# Side-chain changes in an antibody Fv directed at a DUF551 protein

The starting design was a 232-residue antibody Fv that could not be placed reliably on its target, a DUF551 domain-containing protein from Morganellaceae. All structures here were predicted, and every binding outcome was computed from them rather than measured.

Target sequence: MQGTNWVKVSEGLPKDYMVVLTKNNGAIVRAIFIHDEEKNPTFIHFSRNGKRRILGDVTEWYSPINARG

Starting Fv: VH: QVQLVQSGAEVKKPGASVKVSCKASGYTDTRAYVHWVRQAPGQGLEWMGRIFILFGEIKYAPRLQDRVTMTRDTSTSTVYMELSSLRSEDTAVYYCARVDTLSKTLEWVWGQGTTVTVSS VL: DVVMTQSPLSLPVTLGQPASISCKSSQSLLRSDGKNSLNWFQQRPGQSPRRLIYKASNRISGVPDRFSGSGSGTDFTLKISRVEAEDVGVYYCMQNFQDPYTFGQGTRLEIK

Predicted starting complex, target first:
């Protein structure tokens, strides 16, 4: 089945600095993806008050483009 | 090569605050983490926290989170660590250490250390 | 907090002989990707620390190949195959599996 835009983090990751929607504890949360100082995948949420939080429980992220080109 | 230069030694009384600076020289990318680590005389290393410079995301060690503040000034390539309500047990050498996320080496580049002495 | 326990705390070694330092964590450092979040640092007398090993067994560029790391889960070892005079100093393990990062007590390596 092609066309699903939700990707399990176990199966694929965004490119660095992409802003993506994530599934985090049953909620949809916007985050920026990076690889940290140890090259570990990291999703960072920016709240409306400017606070920044690493999301610990991201299971899936929304791919804007299917990689089957 | 990036080098880190820290501010000079400080002598403080209990209850005061200290602010230590850590300036990166040469070309620096904001896609880097800076850690603060301290070492009391004759003791081991204690991690105090980190900041991701680009986004300003900070994590403090829970033992210190009520007293430590980390900030950055990207225009001067400088990060700061401020420790308030100083006690004698805060006497230590304070190090900053930088890791660029784009670096292939994963090297921690350390400042020279800043001695902070808290005495009455 | 993850407690990191090193042994021995003092390690006198004859030049040219091997050295071995143990580090044990109070919980597993093994990540879901099969890598361990365990680091080794060296602090020579009067100097800032230097990272030698990351993810349990990977040498940082420029670290001599006489240094090697091994282990998984809770038990880790740093080995120096042939100790040289420049290896004198204190060695620390550190976990970065979870916040706060924590160090072992240190192992002082000396030439006897």
């Amino acid at each position: 089945m092609q066309g699903t835009n939700w990707v399990k983090v176990s199966e694929g990751l965004p490119k660095d600095y992409m802003v993506v929607l994530t599934k985090n504890n049953g909620a949809i949360v916007r985050a920026i993806f990076i690889h940290d100082e140890e090259k570990n995948p990291t999703f960072i949420h920016f709240s409306r008050n400017g606070k920044r939080r690493i999301l610990g429980d991201v299971t899936e992220w929304y791919s804007p483009i299917n990689a089957r080109g | 090569q990036v080098q880190l230069v820290q501010s000079g030694a400080e002598v403080k009384k209990p209850g005061a605050s200290v602010k230590v600076s850590c300036k990166a020289s040469g070309y620096t990318d904001t896609r880097a983490y800076v850690h603060w680590v301290r070492q009391a005389p004759g003791q081991g290393l204690e991690w105090m926290g980190r900041i991701f410079i680009l986004f300003g995301e900070i994590k403090y060690a829970p033992r210190l989170q009520d007293r430590v503040t980390m900030t950055r000034d990207t225009s001067t390539s400088t990060v700061y660590m401020e420790l308030s309500s100083l006690r004698s047990e805060d006497t230590a050498v304070y190090y900053c250490a930088r890791v660029d996320t784009l670096s292939k080496t994963l090297e921690w580049v350390w400042g020279q250390g800043t001695t902070v002495t808290v005495s009455s | 907090d993850v407690v990191m326990t090193q042994s021995p705390l003092s390690l006198p070694v004859t030049l040219g002989q091997p050295a071995s330092i143990s580090c044990k964590s109070s919980q597993s450092l093994l990540r879901s990707d099969g890598k361990n979040s365990l680091n080794w640092f060296q602090q020579r007398p009067g100097q800032s620390p230097r990272r030698l090993i990351y993810k349990a067994s990977n040498r940082i560029s420029g670290v001599p190949d006489r240094f090697s790391g091994s282990g998984s889960g809770t038990d880790f070892t740093l080995k120096i195959s042939r100790v040289e005079a420049e290896d004198v100093g204190v060695y620390y393990c550190m976990q970065n599996f979870q916040d706060p990062y924590t160090f072992g007590q240190g192992t002082r390596l000396e030439i006897k």

Numbering is sequential along each chain and follows no antibody scheme. Binder residues are marked VH or VL.

## 1. VH L102→Q

VH L102→Q likely favored complex formation. The Fv now took up a defined position, with this CDR-H3 glutamine just grazing target D16, Y17 and K39. An amide may have suited these polar surroundings better than leucine, although such light contact did not fully explain the gain. This candidate became the baseline, the design on which the next was built.

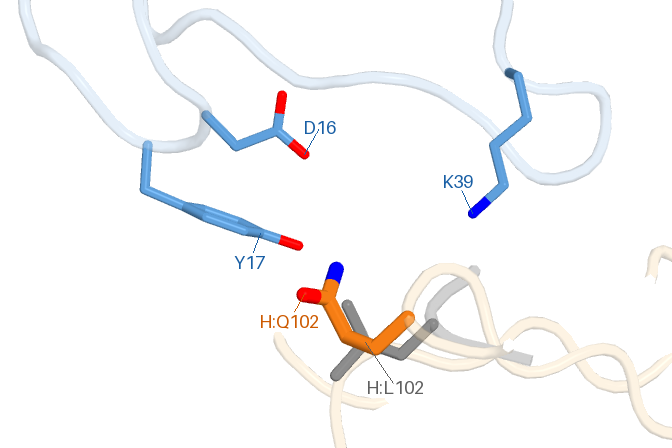
VH L102→Q beside target D16, Y17 and K39, with the old side chain in gray, the new one in orange and target residues in blue. In every panel, a dashed line is a polar contact in that particular model; the text follows the consensus of the predictions, so the two can differ.

## 2. VH T101→W and VL Y101→N

The binder with VH T101→W and VL Y101→N was predicted to underperform the baseline by a wide margin. VH T101 in CDR-H3 had hydrogen-bonded through its backbone to target K39, and VL Y101 in CDR-L3 had hydrogen-bonded to target E37. Afterward the Fv had no dependable placement. Tryptophan may have been too bulky, or asparagine too short to reach, but their effects were not separated. Neither change was kept.

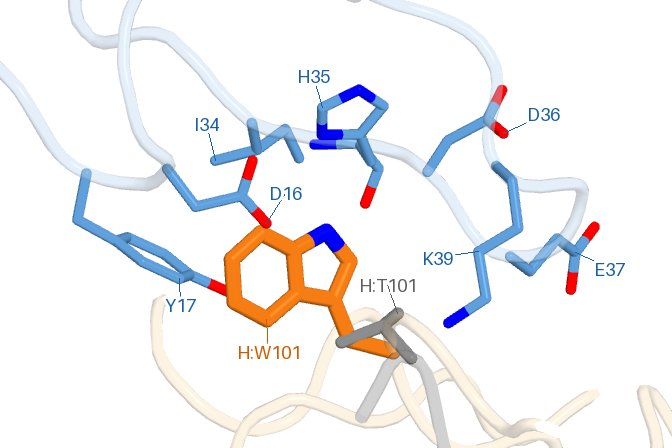
VH T101→W laid onto the earlier pose, with target D16, Y17, I34, H35, D36, E37 and K39.

## 3. VH L106→R

VH L106→R, placed in the baseline, seemed favorable to predicted binding. The CDR-H3 leucine had rested against target E38 and K39. Arginine kept the K39 contact and hydrogen-bonded to the E38 backbone, probably helping because it could both pack and donate hydrogen bonds. Elsewhere, VH E57 gained contact with target I54, while VL K55 lost a hydrogen bond to target N40. The change was carried forward.

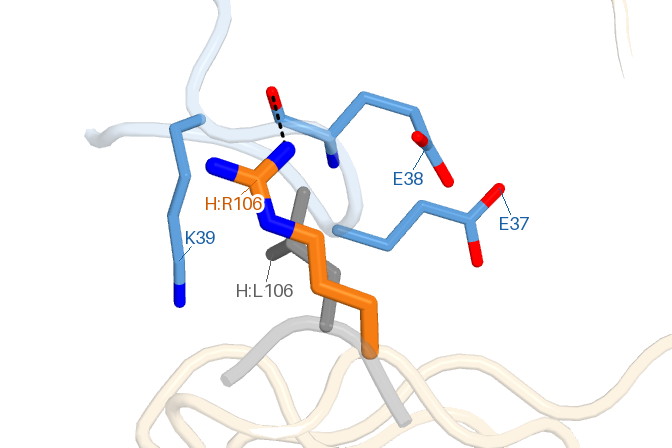
VH L106→R with target E37, E38 and K39.

## 4. VH L54→K

For the VH L54→K variant, modelled binding remained about the same. Both side chains lay against target Y17 from CDR-H2, suggesting that the hydrocarbon stem of lysine could stand in for leucine beside the ring. The baseline kept leucine.

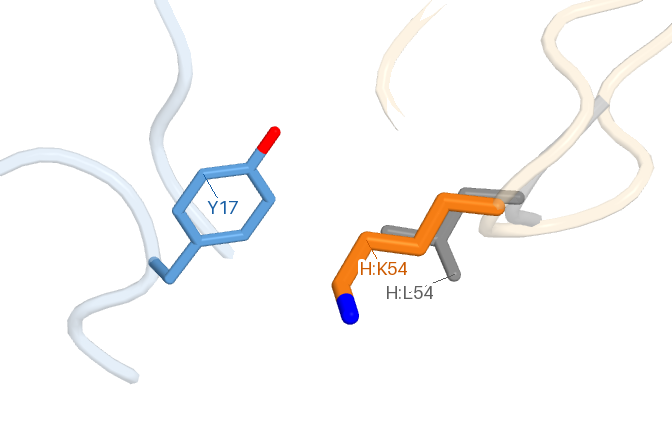
VH L54→K next to target Y17.

## 5. VH G56→D

With VH G56→D engineered in, the Fv was expected to be a tighter partner for the target. This CDR-H2 position only brushed target R52 before and after, so the contacts offered no clear explanation. Aspartate may have attracted the arginine from a distance or made the loop less flexible. The change was adopted.

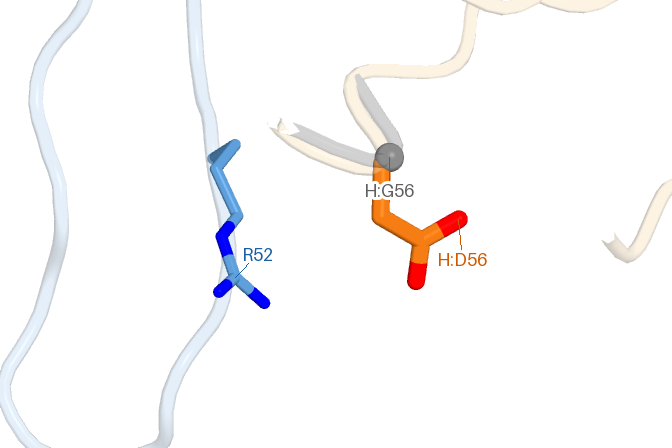
VH G56→D near target R52.

## 6. VH D56→G and Q102→G

The computed outcome of VH D56→G with VH Q102→G was a strongly destabilized complex. VH position 56 lost its faint contact with target R52, and VH position 102, formerly at the edge of target Y17 and K39, grazed only K39. Reversing the preceding gain presumably cost something, and the size of the loss suggested that glycine in CDR-H3 also hurt, perhaps by loosening the loop. Both changes were discarded.

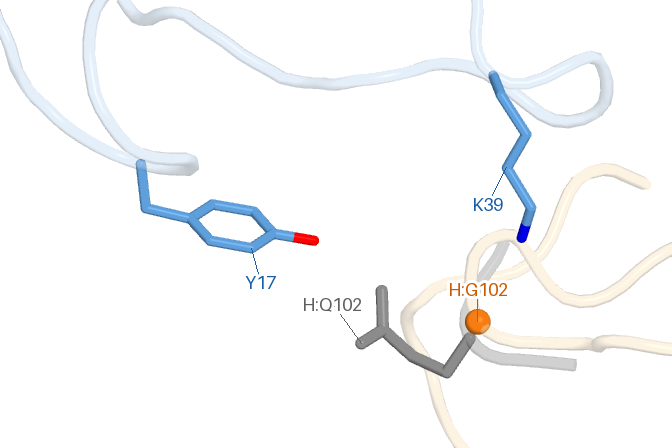
VH Q102→G with target Y17 and K39.

## 7. VH Y33→H

VH Y33→H likely disfavored complex formation. The CDR-H1 tyrosine had covered target D36 and E37, whereas histidine packed only against E37 and hydrogen-bonded to it. Target E37 also gained contact with VH T101 but lost its hydrogen bond to VL Y101. The new bond thus appeared merely to replace another, while the smaller ring covered less surface. Tyrosine was retained.

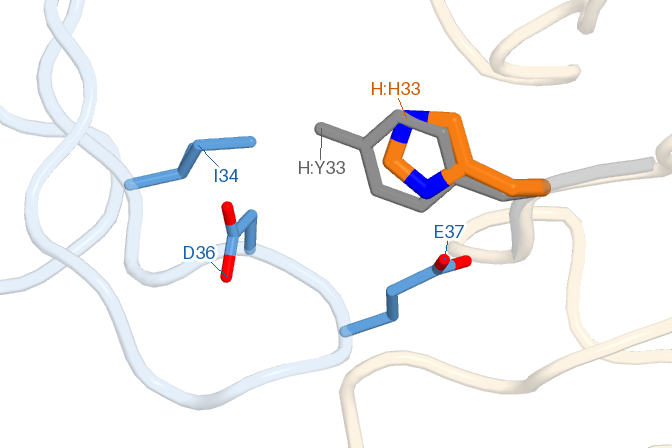
VH Y33→H with target I34, D36 and E37.

## 8. VH L54→K, T101→Q and K104→D, with VL R31→K

The binder with VH L54→K, T101→Q and K104→D plus VL R31→K was predicted to outbind the baseline. VH T101 had packed against target D36. Glutamine instead lay against target Y17 and hydrogen-bonded to D16, Y17 and the H35 backbone, while preserving its own backbone bond to K39. VH K104 had lacked a steady partner, but aspartate formed a salt bridge with target K39.

VH position 54 still met target Y17, and VL position 31 in CDR-L1 still only skimmed target N40. Meanwhile, VH R106 lost its contacts with target E38 and K39, and VL Y101 lost its bond to target E37. The longer polar side chain and the reversed charge in CDR-H3 were plausible sources of the gain, though neither was tested alone. All four changes entered the baseline.

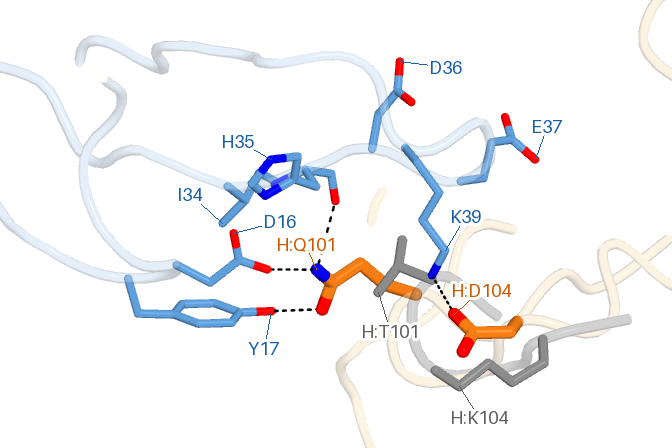
VH T101→Q and K104→D with target D16, Y17, I34, H35, D36, E37 and K39.

## 9. VL D33→T

VL D33→T seemed inconsequential for predicted binding. Neither residue at this CDR-L1 position touched the target consistently, which probably explained why removing the charge mattered little. The change was not kept.

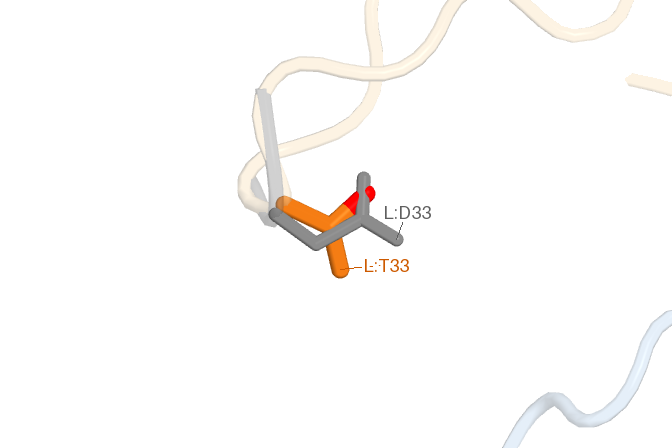
VL D33→T, with no target residue near enough to be drawn.

## 10. VH F52→Y and D104→L

For the variant with VH F52→Y and D104→L, modelled binding deteriorated sharply. The Fv sat differently: VH F52 in CDR-H2 had leaned on target I34, whereas tyrosine met target N40 and P41. Leucine at VH position 104 lost the salt bridge to target K39 and found no lasting contact. Either a hydroxyl at a hydrophobic contact or the missing charge could have prompted the shift. The baseline stood.

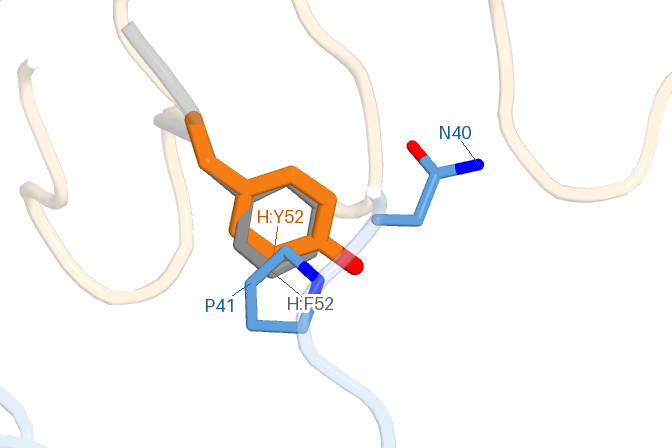
VH F52→Y with target N40 and P41, the old binder laid onto the new pose.

## 11. VH K54→N, E57→Y and D104→W, with VL K55→Y

With VH K54→N, E57→Y and D104→W plus VL K55→Y, the Fv was expected to be a far looser partner. In the baseline, VH K54 had contacted target Y17, VH E57 had lain against target R52 and I54, and VH D104 had paired with target K39. VL K55 in CDR-L2 had hydrogen-bonded to the backbone of target E38. The candidate could not be positioned with confidence. Removing four charges and adding three aromatic side chains may have spoiled the fit, but no single change could be blamed. None was kept.

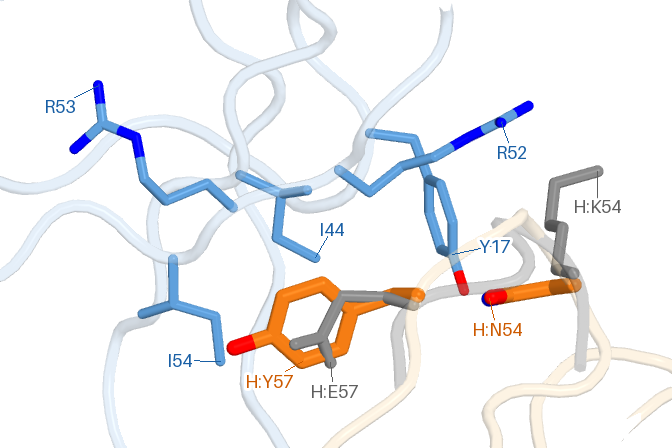
VH E57→Y and K54→N laid onto the earlier pose, with target Y17, I44, R52, R53 and I54.

## 12. VH F55→Y, E57→M, V99→N and D104→Q

The predicted outcome of VH F55→Y, E57→M, V99→N and D104→Q was a much less stable complex. VH F55 in CDR-H2 had nestled among target Y17, I32, I44 and F46, with its backbone bonded to R52. In the altered pose, tyrosine met target V9, L13 and P41, and VH position 57 moved from target R52 and I54 to L13 and P41.

In CDR-H3, VH position 99 traded packing against target E37 for a glancing contact with E38, and VH position 104 lost its salt bridge. The hydrophobic patch may have tolerated a hydroxyl poorly, although the other changes could equally have displaced the Fv. The candidate was set aside.

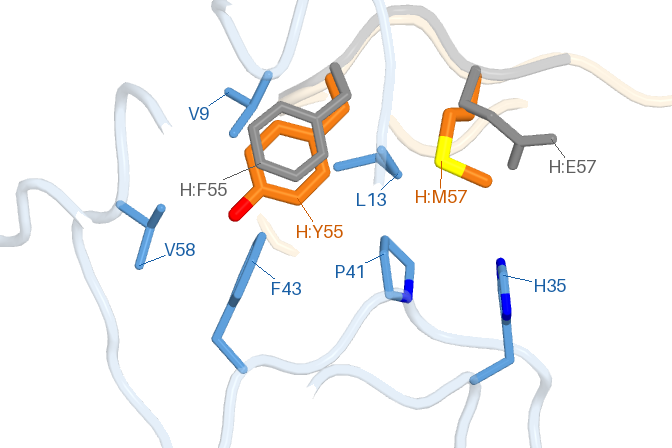
VH F55→Y and E57→M with target V9, L13, H35, P41, F43 and V58, the old binder laid onto the new pose.

## 13. VH R50→A, F55→L, D56→S and S103→E

Together, VH R50→A, F55→L, D56→S and S103→E likely disfavored complex formation severely. No reliable binding arrangement remained. VH R50 had only skirted target E37 and I54, as VH D56 had target R52, while VH S103 had bonded through its backbone to target K39. VH F55 had made the broadest contacts, so leucine may have underfilled its hydrophobic patch, but that effect was not isolated. All four changes were dropped.

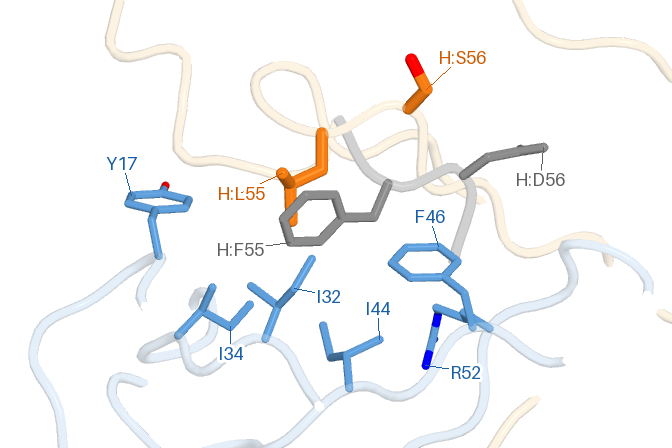
VH F55→L and D56→S with target Y17, I32, I34, I44, F46 and R52.

## 14. VH S103→M and VL D99→A

The binder with VH S103→M and VL D99→A was computed to outbind the baseline. Methionine kept the CDR-H3 backbone bond to target K39, and VL position 99 in CDR-L3 had no steady target contact in either form. VH R106 regained its bond to the target E38 backbone and its packing against K39, while VH D104 exchanged its salt bridge with that lysine for packing. The benefit therefore appeared indirect, perhaps through loop adjustment, and could not be assigned to either change. Both were carried forward.

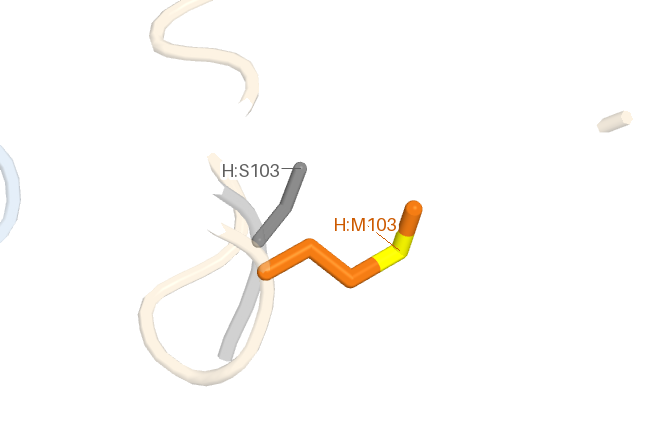
VH S103→M, with no target residue close enough to be shown.

## 15. VH F55→R

VH F55→R, placed in the baseline, seemed highly unfavorable to predicted binding. Phenylalanine had sat against target Y17, I32, I44 and F46, with a backbone bond to R52, whereas the arginine variant had no well-defined pose. This single change suggested that the patch needed a nonpolar partner and could not readily accommodate a charge. Phenylalanine was retained.

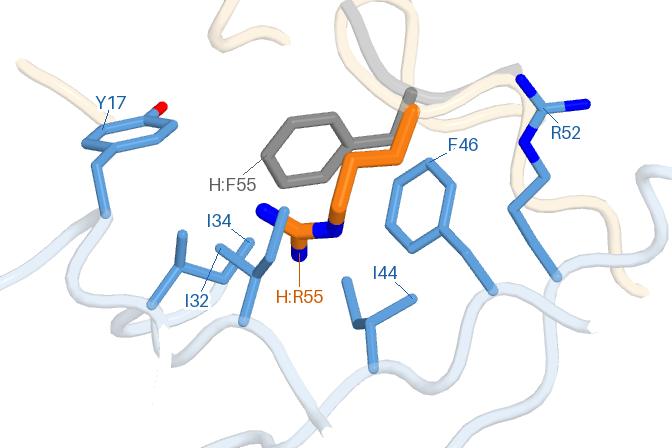
VH F55→R laid onto the earlier pose, with target Y17, I32, I34, I44, F46 and R52.

## The resulting design and the target's preferences

Candidate 14 was the best overall, with a confidently modelled interface and far better predicted binding than the start. It carried VH L54→K, G56→D, T101→Q, L102→Q, S103→M, K104→D and L106→R, with VL R31→K and D99→A.

Final Fv: VH: QVQLVQSGAEVKKPGASVKVSCKASGYTDTRAYVHWVRQAPGQGLEWMGRIFIKFDEIKYAPRLQDRVTMTRDTSTSTVYMELSSLRSEDTAVYYCARVDQQMDTREWVWGQGTTVTVSS VL: DVVMTQSPLSLPVTLGQPASISCKSSQSLLKSDGKNSLNWFQQRPGQSPRRLIYKASNRISGVPDRFSGSGSGTDFTLKISRVEAEDVGVYYCMQNFQAPYTFGQGTRLEIK

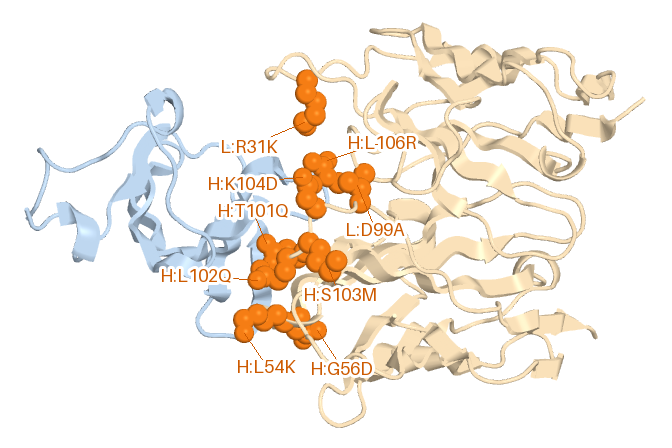
The final complex, with the target in pale blue, the binder in pale orange and side chains that differ from the start as orange spheres.

The predictions favored a nonpolar aromatic anchor at VH F55, set against target Y17, I32, I44 and F46. Around it, VH F52 covered target I34, VH E57 lay against target R52 and I54, and VH R31 and K54 met target Y17. Leucine and lysine served about equally at VH position 54.

Along target D36 to K39, the favored designs combined packing with hydrogen bonds, several involving backbone atoms. VH Y33, H35 and V99 surrounded target E37, with tyrosine preferred over histidine at VH position 33. The long basic side chains of VH R106 and VL K55 bonded to the backbone of target E38, whose charge paired with framework residue VL R51. Target K39 was held by the backbones of VH Q101 and M103 and by packing from VH D104 and R106, and VH Q101 also reached target D16, Y17 and H35. At the rim, glutamine at VH position 102 and aspartate at VH position 56 helped despite little contact.

The predictions argued most directly against arginine at VH position 55 and against paired glycines at VH positions 56 and 102. Tryptophan at VH position 101, tyrosine at VH position 52 and replacements of VH D104 also accompanied large predicted losses, but only alongside other changes, so the case for avoiding each was less certain.